User: The target is the catalytic subunit of a bacterial dihydroorotate dehydrogenase.

Target sequence: MKLPPYFDLTQFDQMAEIINRYPVAYVNSINSIGNGLVIDPMTETAVIKPKGGFGGIGGDYAKPTALANVRGFRQRLNPEIQLIGTGGIKSGMDVFEHVLCGADLVQIGTAFGAEGTPIFDRIAQELADIMHEKGYNELTDFRGKLKTL

Starting binder sequence: SFSRIFFNVDGKSVLLVVRLVKNKDGKIVFLAAYFIFESDDGFFYTALFLFDAKSNSKSSLNIDSDSESDPAVRKVKRKARKLVKEAKKEAKQ

Modelled complex:
Amino acid sequence: MKLPPYFDLTQFDQMAEIINRYPVAYVNSINSIGNGLVIDPMTETAVIKPKGGFGGIGGDYAKPTALANVRGFRQRLNPEIQLIGTGGIKSGMDVFEHVLCGADLVQIGTAFGAEGTPIFDRIAQELADIMHEKGYNELTDFRGKLKTL
Amino acid sequence: SFSRIFFNVDGKSVLLVVRLVKNKDGKIVFLAAYFIFESDDGFFYTALFLFDAKSNSKSSLNIDSDSESDPAVRKVKRKARKLVKEAKKEAKQ
């Protein structure tokens, strides 16, 4: 089940309540941010090609929204429902952030298109290096444990 | 160590990899599993699965696909589960 981005806490509540009623095995959060417009100011053109430049936004632009949706749904979904974090993943640190928000696994889109298959081994090692620096030996040492002030 | 399988399903290429990930001290800290499913439409389905190497909690493999009944997707899931099970055995020694 792949979800669009939601932008307020009431939408997280309403959608999670619906999802929790059904035998859903996993939720993928998020798809691209719809109806975005990215402009290259040097060429004065829209970057996203379909629909006169109105289209899905991904990559670096999507990461903060993706993290918020992963966190919002992890806080509300039944714990047995697996959460796939998608959006803005280019490095092991991006994966670390998604796992902090409660992602059980991640999906890589735009960065895979650019780097290809080497990205997976690179990101896995980067995450292991981050875990080592922070003294984490298992994913459960930090999964879902994002600190809030 | 890792396991890698290349195979074709309905003329589409699939790469499936399962890897035990070690830190600088040689300790296995997680298991990474990933697959790349190339479609004729130019879409690539990819996921990076992260498992605790010594725990079964939240370790089910779910492939993000609208075609859960698709025989190709089921074949990929079956092969992935086998490799993950083998890697978890290796991690536990």

Nothing here is measured: all structures and effects on binding are computed predictions.

Is I36→V/S60→A in the binder favourable or unfavourable for binding?

Reply: Neither; it is predicted to be neutral. The shorter V36 keeps target F112 and F120 but loses T117, and A60 gives up serine's hydrogen bonds to target Q82. Those contacts seem dispensable here. The starting design remains the template.

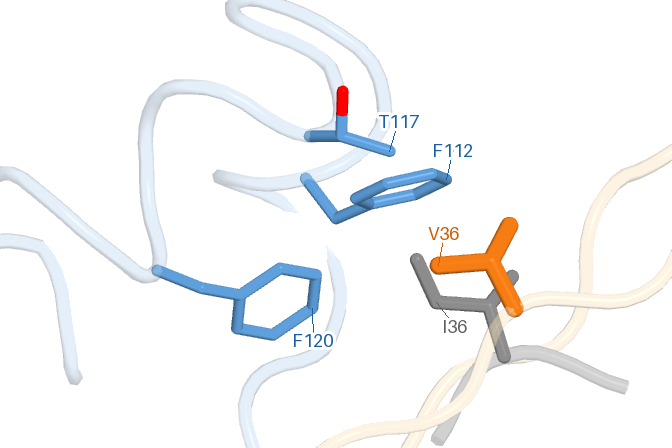
I36→V beside target F112, T117 and F120, with the old side chain gray, the new one orange and target residues blue. Each close-up shows one of several predicted models, with close polar atoms joined by dashes; the text counts only contacts that most of the models share.

User: Which way, if any, does Y34→D/A47→S move binding?

Reply: Downward, in the prediction. S47 gains a hydrogen bond to target Q107, and D34 still meets target F120, but binder R19 loses its bond to target Q125. A carboxylate probably suits the greasy F120 ring poorly, though neither mutation is tested alone.

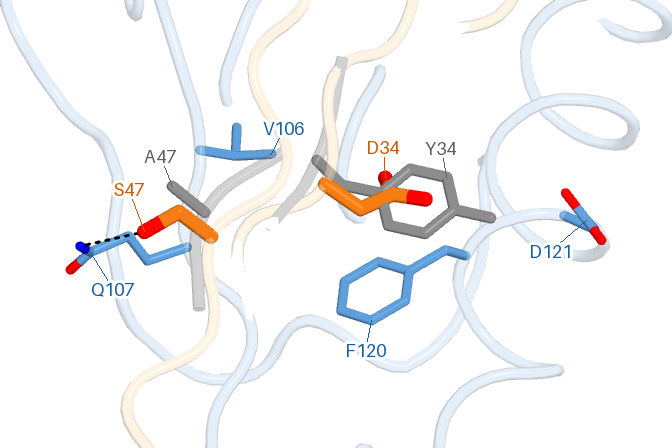
Y34→D/A47→S with target Q107, F120 and D121.

User: Does A47→K/L50→I make a better or a worse binder?

Reply: A better one, as modelled, and it becomes the template. Both strand positions previously only grazed the target. Now K47 lies against target Q107, and I50 nestles among target V95, V106 and L127. Binder L48 gains a backbone hydrogen bond with target I108, suggesting that the mutations together seat the strand better.

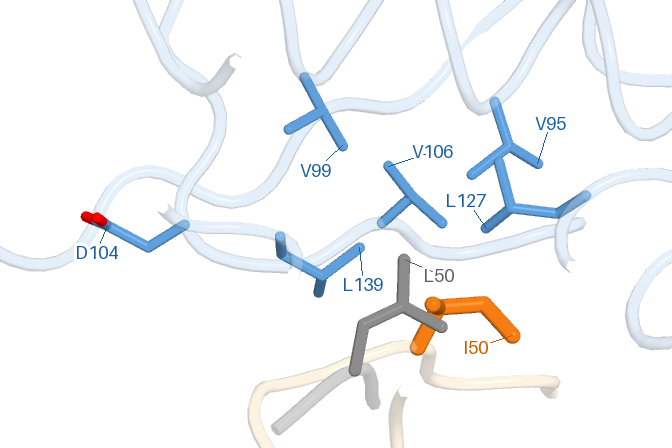
L50→I among target V95, V106 and L127.

User: Is D25→N/V29→L favourable?

Reply: It is predicted to be unfavourable. L29 keeps valine's partners, target A128, M131 and N137. However, N25 lacks aspartate's hydrogen bond to target H132, and binder N23 and K24 also leave that histidine. The loosened loop may explain the decline.

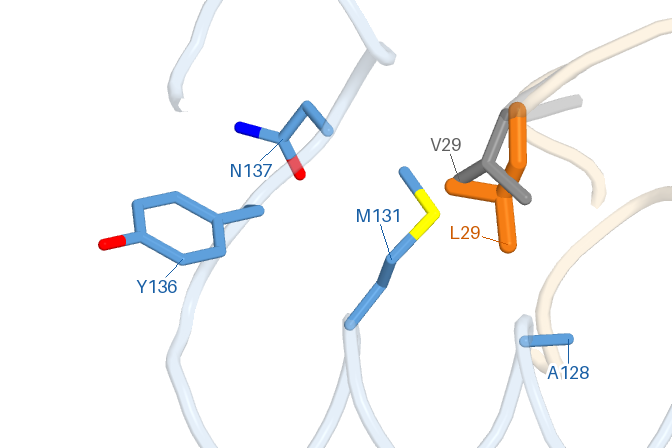
V29→L near target A128, M131 and N137.

User: In what direction does F30→M/F49→M shift binding?

Reply: Computed binding goes down. F30 covers a hydrophobic patch formed by target A124, L127, A128, M131 and L139; M30 loses M131. M49 trades target Q107 for L105, and the backbone bond to target I108 disappears. Flexible methionines may fill these sites less well than rings.

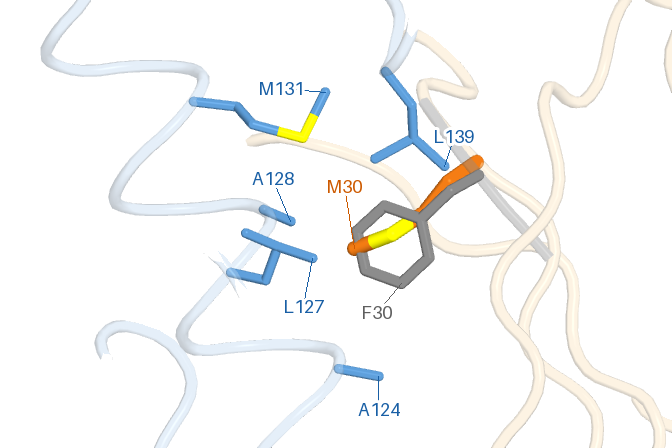
F30→M against target A124, L127, A128, M131 and L139.

User: Is the binder better or worse with Y34→P?

Reply: Much worse, by prediction, with no reliable bound arrangement. Y34 sits in a strand and rests against target F120. Proline removes the aromatic ring and the backbone NH, probably disrupting the binder's sheet.

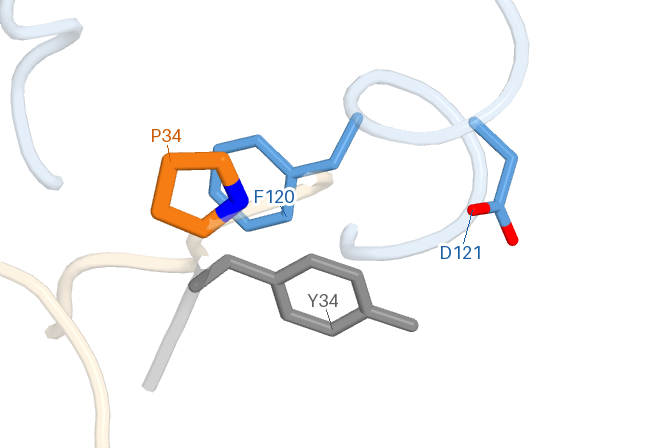
Y34→P, overlaid on the template's pose, near target F120 and D121.

User: Does Y34→Q/F49→W favour binding?

Reply: It looks neutral in the model, so the template stays. Q34 still touches target F120, suggesting that a ring is not essential there. W49 adds contact with target L105 and a hydrogen bond to target Q107, but binder K47 loses its own contact with Q107.

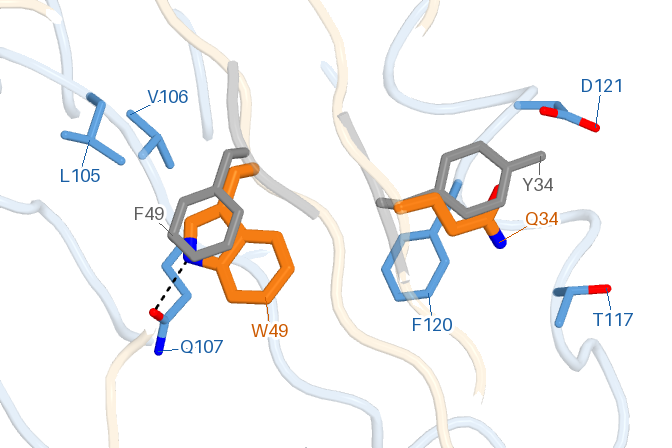
Y34→Q/F49→W with target L105, Q107 and F120.

User: Where does R19→Y/V29→L take binding?

Reply: Predicted binding stays put. Y19 replaces the salt bridge to target D121 with a hydrogen bond, and L29 keeps valine's contacts. The binder loop again leaves target H132, so L29 may be what displaces it, and that loss need not be costly.

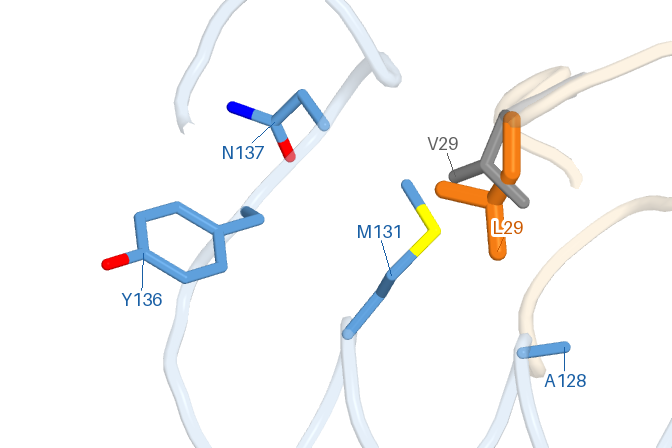
V29→L beside target A128, M131 and N137.

User: Does V21→A/V29→S give a better or a worse binder?

Reply: A far worse one is expected, with no dependable placement on the target. In the template, V21 skims target A124 and A128, while V29 contacts target A128, M131 and N137. Shrinking one and making the other polar probably strips hydrophobic cover from that helix.

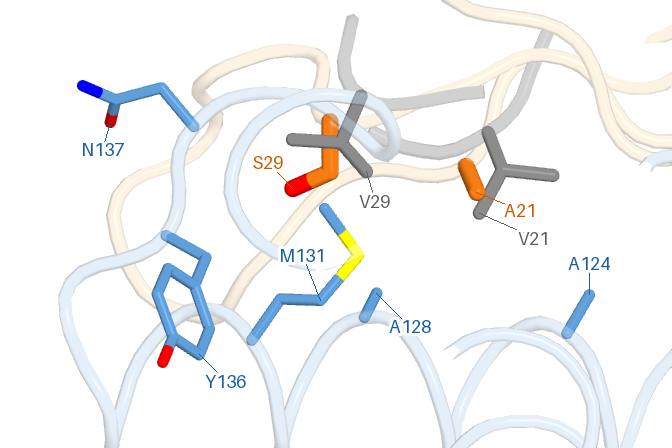
V21→A/V29→S near target A124, A128 and M131.

User: Is T46→S/I50→T favourable or unfavourable?

Reply: Strongly unfavourable in the prediction, which finds no convincing complex. T46 contacts target F112 and F120, and I50 contacts target V95, V106 and L127. A hydroxyl in the latter greasy pocket is a plausible cause, though serine's share is unknown.

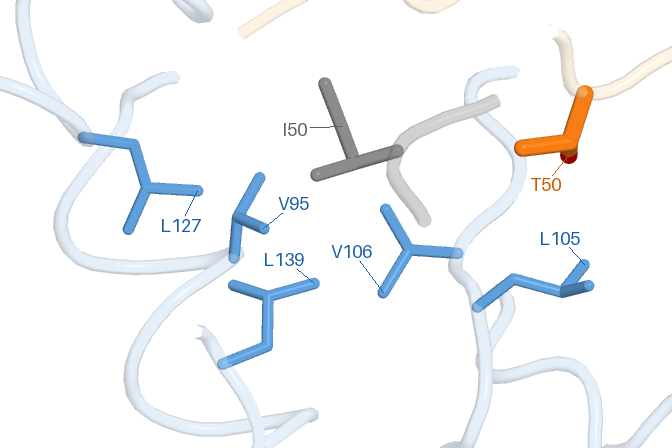
I50→T, overlaid on the template's pose, among target V95, V106 and L127.

User: Which way does K22→E/F30→V move binding?

Reply: Sharply downward, as computed, leaving the binding mode uncertain. Valine probably cannot span the patch that F30 covers between target A124 and L139. K22 only brushes target Q125 and A128, but its charge reversal may contribute too.

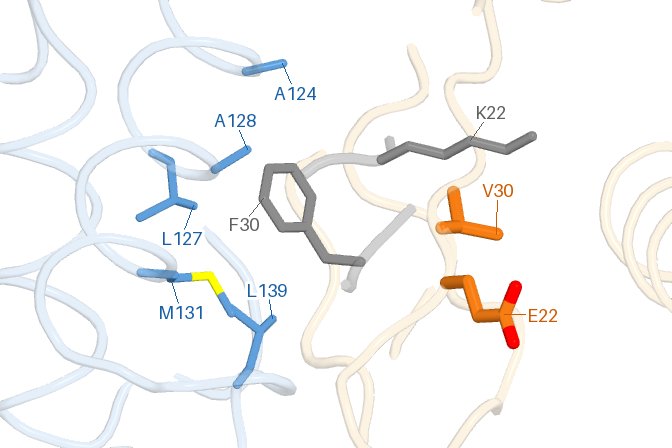
K22→E/F30→V, overlaid on the template's pose, near target A124, L127, M131 and L139.

User: Does I50→W/D52→Q make the binder better or worse?

Reply: Far worse, according to the model. W50 leaves target V95 and L127 for I123 and A124, and the backbone bond to target I108 goes, suggesting that tryptophan is too bulky. In the adjoining loop, Q52 loses aspartate's salt bridge to target R143.

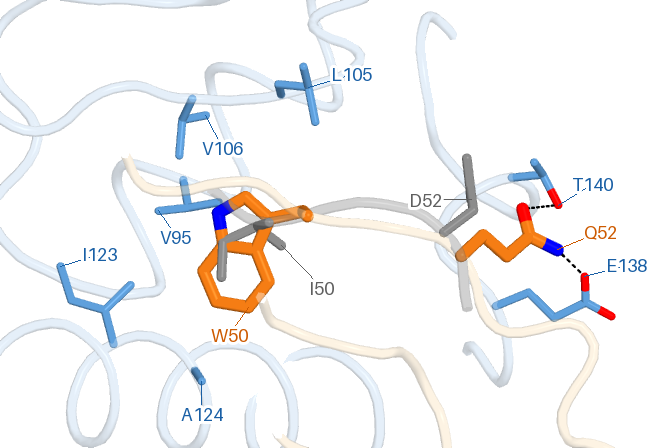
I50→W/D52→Q with target V106, I123, A124 and T140.

User: Is T46→A favourable for binding?

Reply: Favourable, by prediction, and this variant becomes the template. A46 gives up target F112, keeps F120 and gains a backbone hydrogen bond with target T110. Binder K54 also forms a salt bridge with target E138. The smaller side chain may let the strand settle closer.

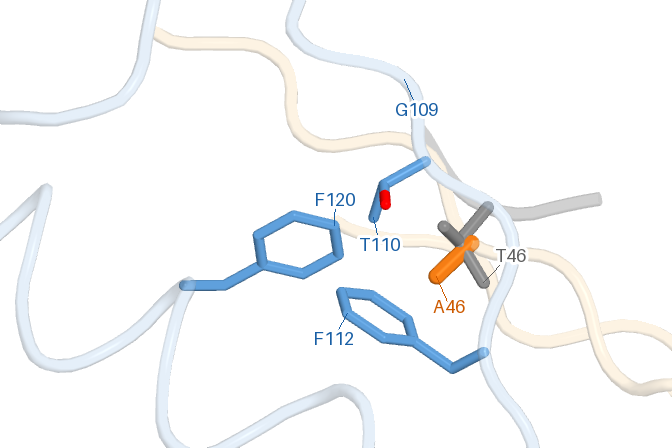
T46→A beside target T110, F112 and F120.

User: In what direction does D52→E push binding?

Reply: Downward, in the model. E52 keeps target L139 and the salt bridge to R143, and adds a hydrogen bond to target T140. Yet binder R19 and Y34 lose hydrogen bonds to target Q125 and D121, respectively. The extra length may nudge the binder out of position.

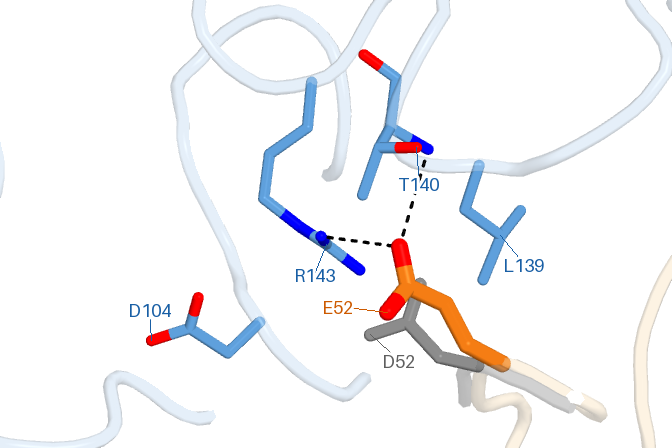
D52→E with target L139, T140 and R143.

User: Better or worse with K27→Q?

Reply: Neither; predicted binding stays comparable. K27 leans on target N137, whereas Q27 hardly reaches it. This loop contact appears to matter little, and the template is unchanged.

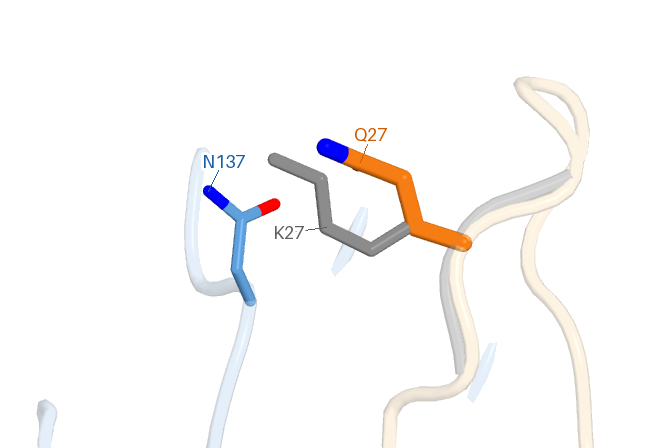
K27→Q near target N137.

User: Is D25→I/I28→L favourable or unfavourable?

Reply: It is computed to be very unfavourable. I25 cannot make aspartate's hydrogen bond to target H132, while position 28 remains marginal to target N137. Binder R19 and Y34 also lose hydrogen bonds. Since an earlier variant tolerates losing H132, these contacts do not fully explain so large a drop.

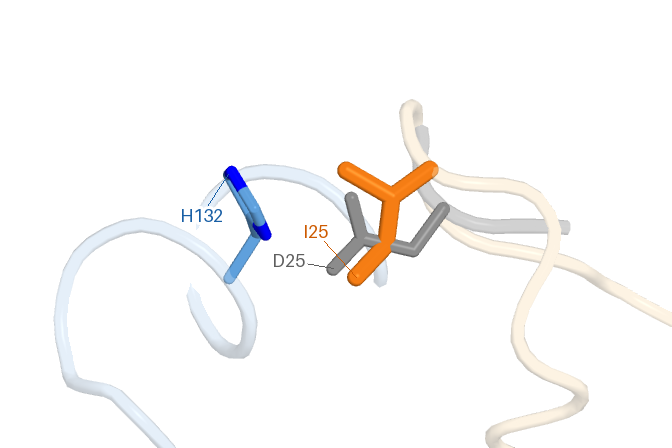
D25→I beside target H132.

User: Which way does S3→R/L48→A move binding?

Reply: Upward, as predicted, making this the template. Position 3 has no lasting target contact before or after. A48 loses target I123 but keeps F120 and the backbone bond to I108, which binder I50 now touches too. Reduced bulk may allow a closer fit, although an indirect effect of R3 is possible.

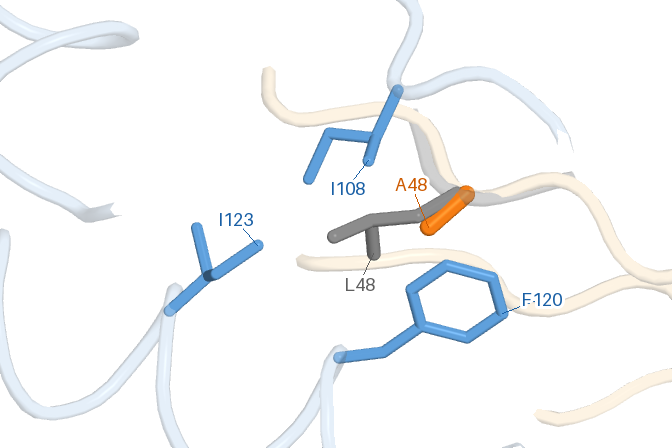
L48→A against target I108, F120 and I123.

User: Does R19→K/K47→Q yield a better or a worse binder?

Reply: Neither; the two are modelled as comparable. K19 keeps the salt bridge to target D121 but loses arginine's hydrogen bonds to Q125 and the D121 backbone. Q47 removes a positive charge near target K2, which may compensate. The template stays.

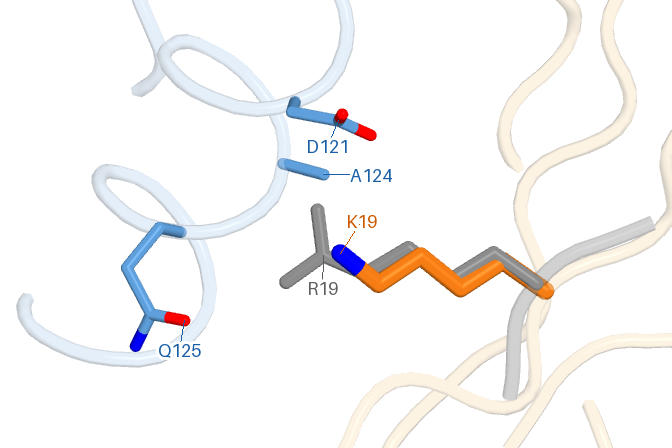
R19→K with target D121, A124 and Q125.

User: Which design is best overall, and what does this target want?

Reply: The best carries S3→R/T46→A/A47→K/L48→A/L50→I and is predicted to bind far better than the start, with a confidently modelled interface.

Final sequence: SFRRIFFNVDGKSVLLVVRLVKNKDGKIVFLAAYFIFESDDGFFYAKAFIFDAKSNSKSSLNIDSDSESDPAVRKVKRKARKLVKEAKKEAKQ

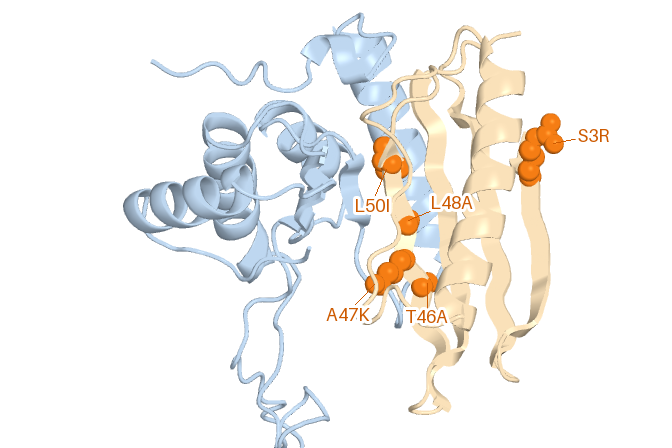
The final complex, with the target pale blue, the binder pale orange and the mutated side chains as orange spheres.

The predictions favour a binder strand that pairs its backbone with target V106 and I108. Along it, they prefer alanine at binder positions 46 and 48, facing target F120, and isoleucine at 50, facing target V95. Binder V29 and F30 supply hydrophobic cover for the target helix around A128 and M131. At the edges, aspartate at binder 52 suits target R143 better than glutamate does, binder 19 accepts several hydrogen-bond donors for target D121, and binder D25 is worth keeping near target H132.

The predictions argue against proline at binder 34 and, with less certainty because the mutations come in pairs, against aspartate there, smaller side chains at 21, 29 and 30, and polar or oversized ones at 50. Close backbone pairing and well-sized side chains appear to matter more than simply adding contacts.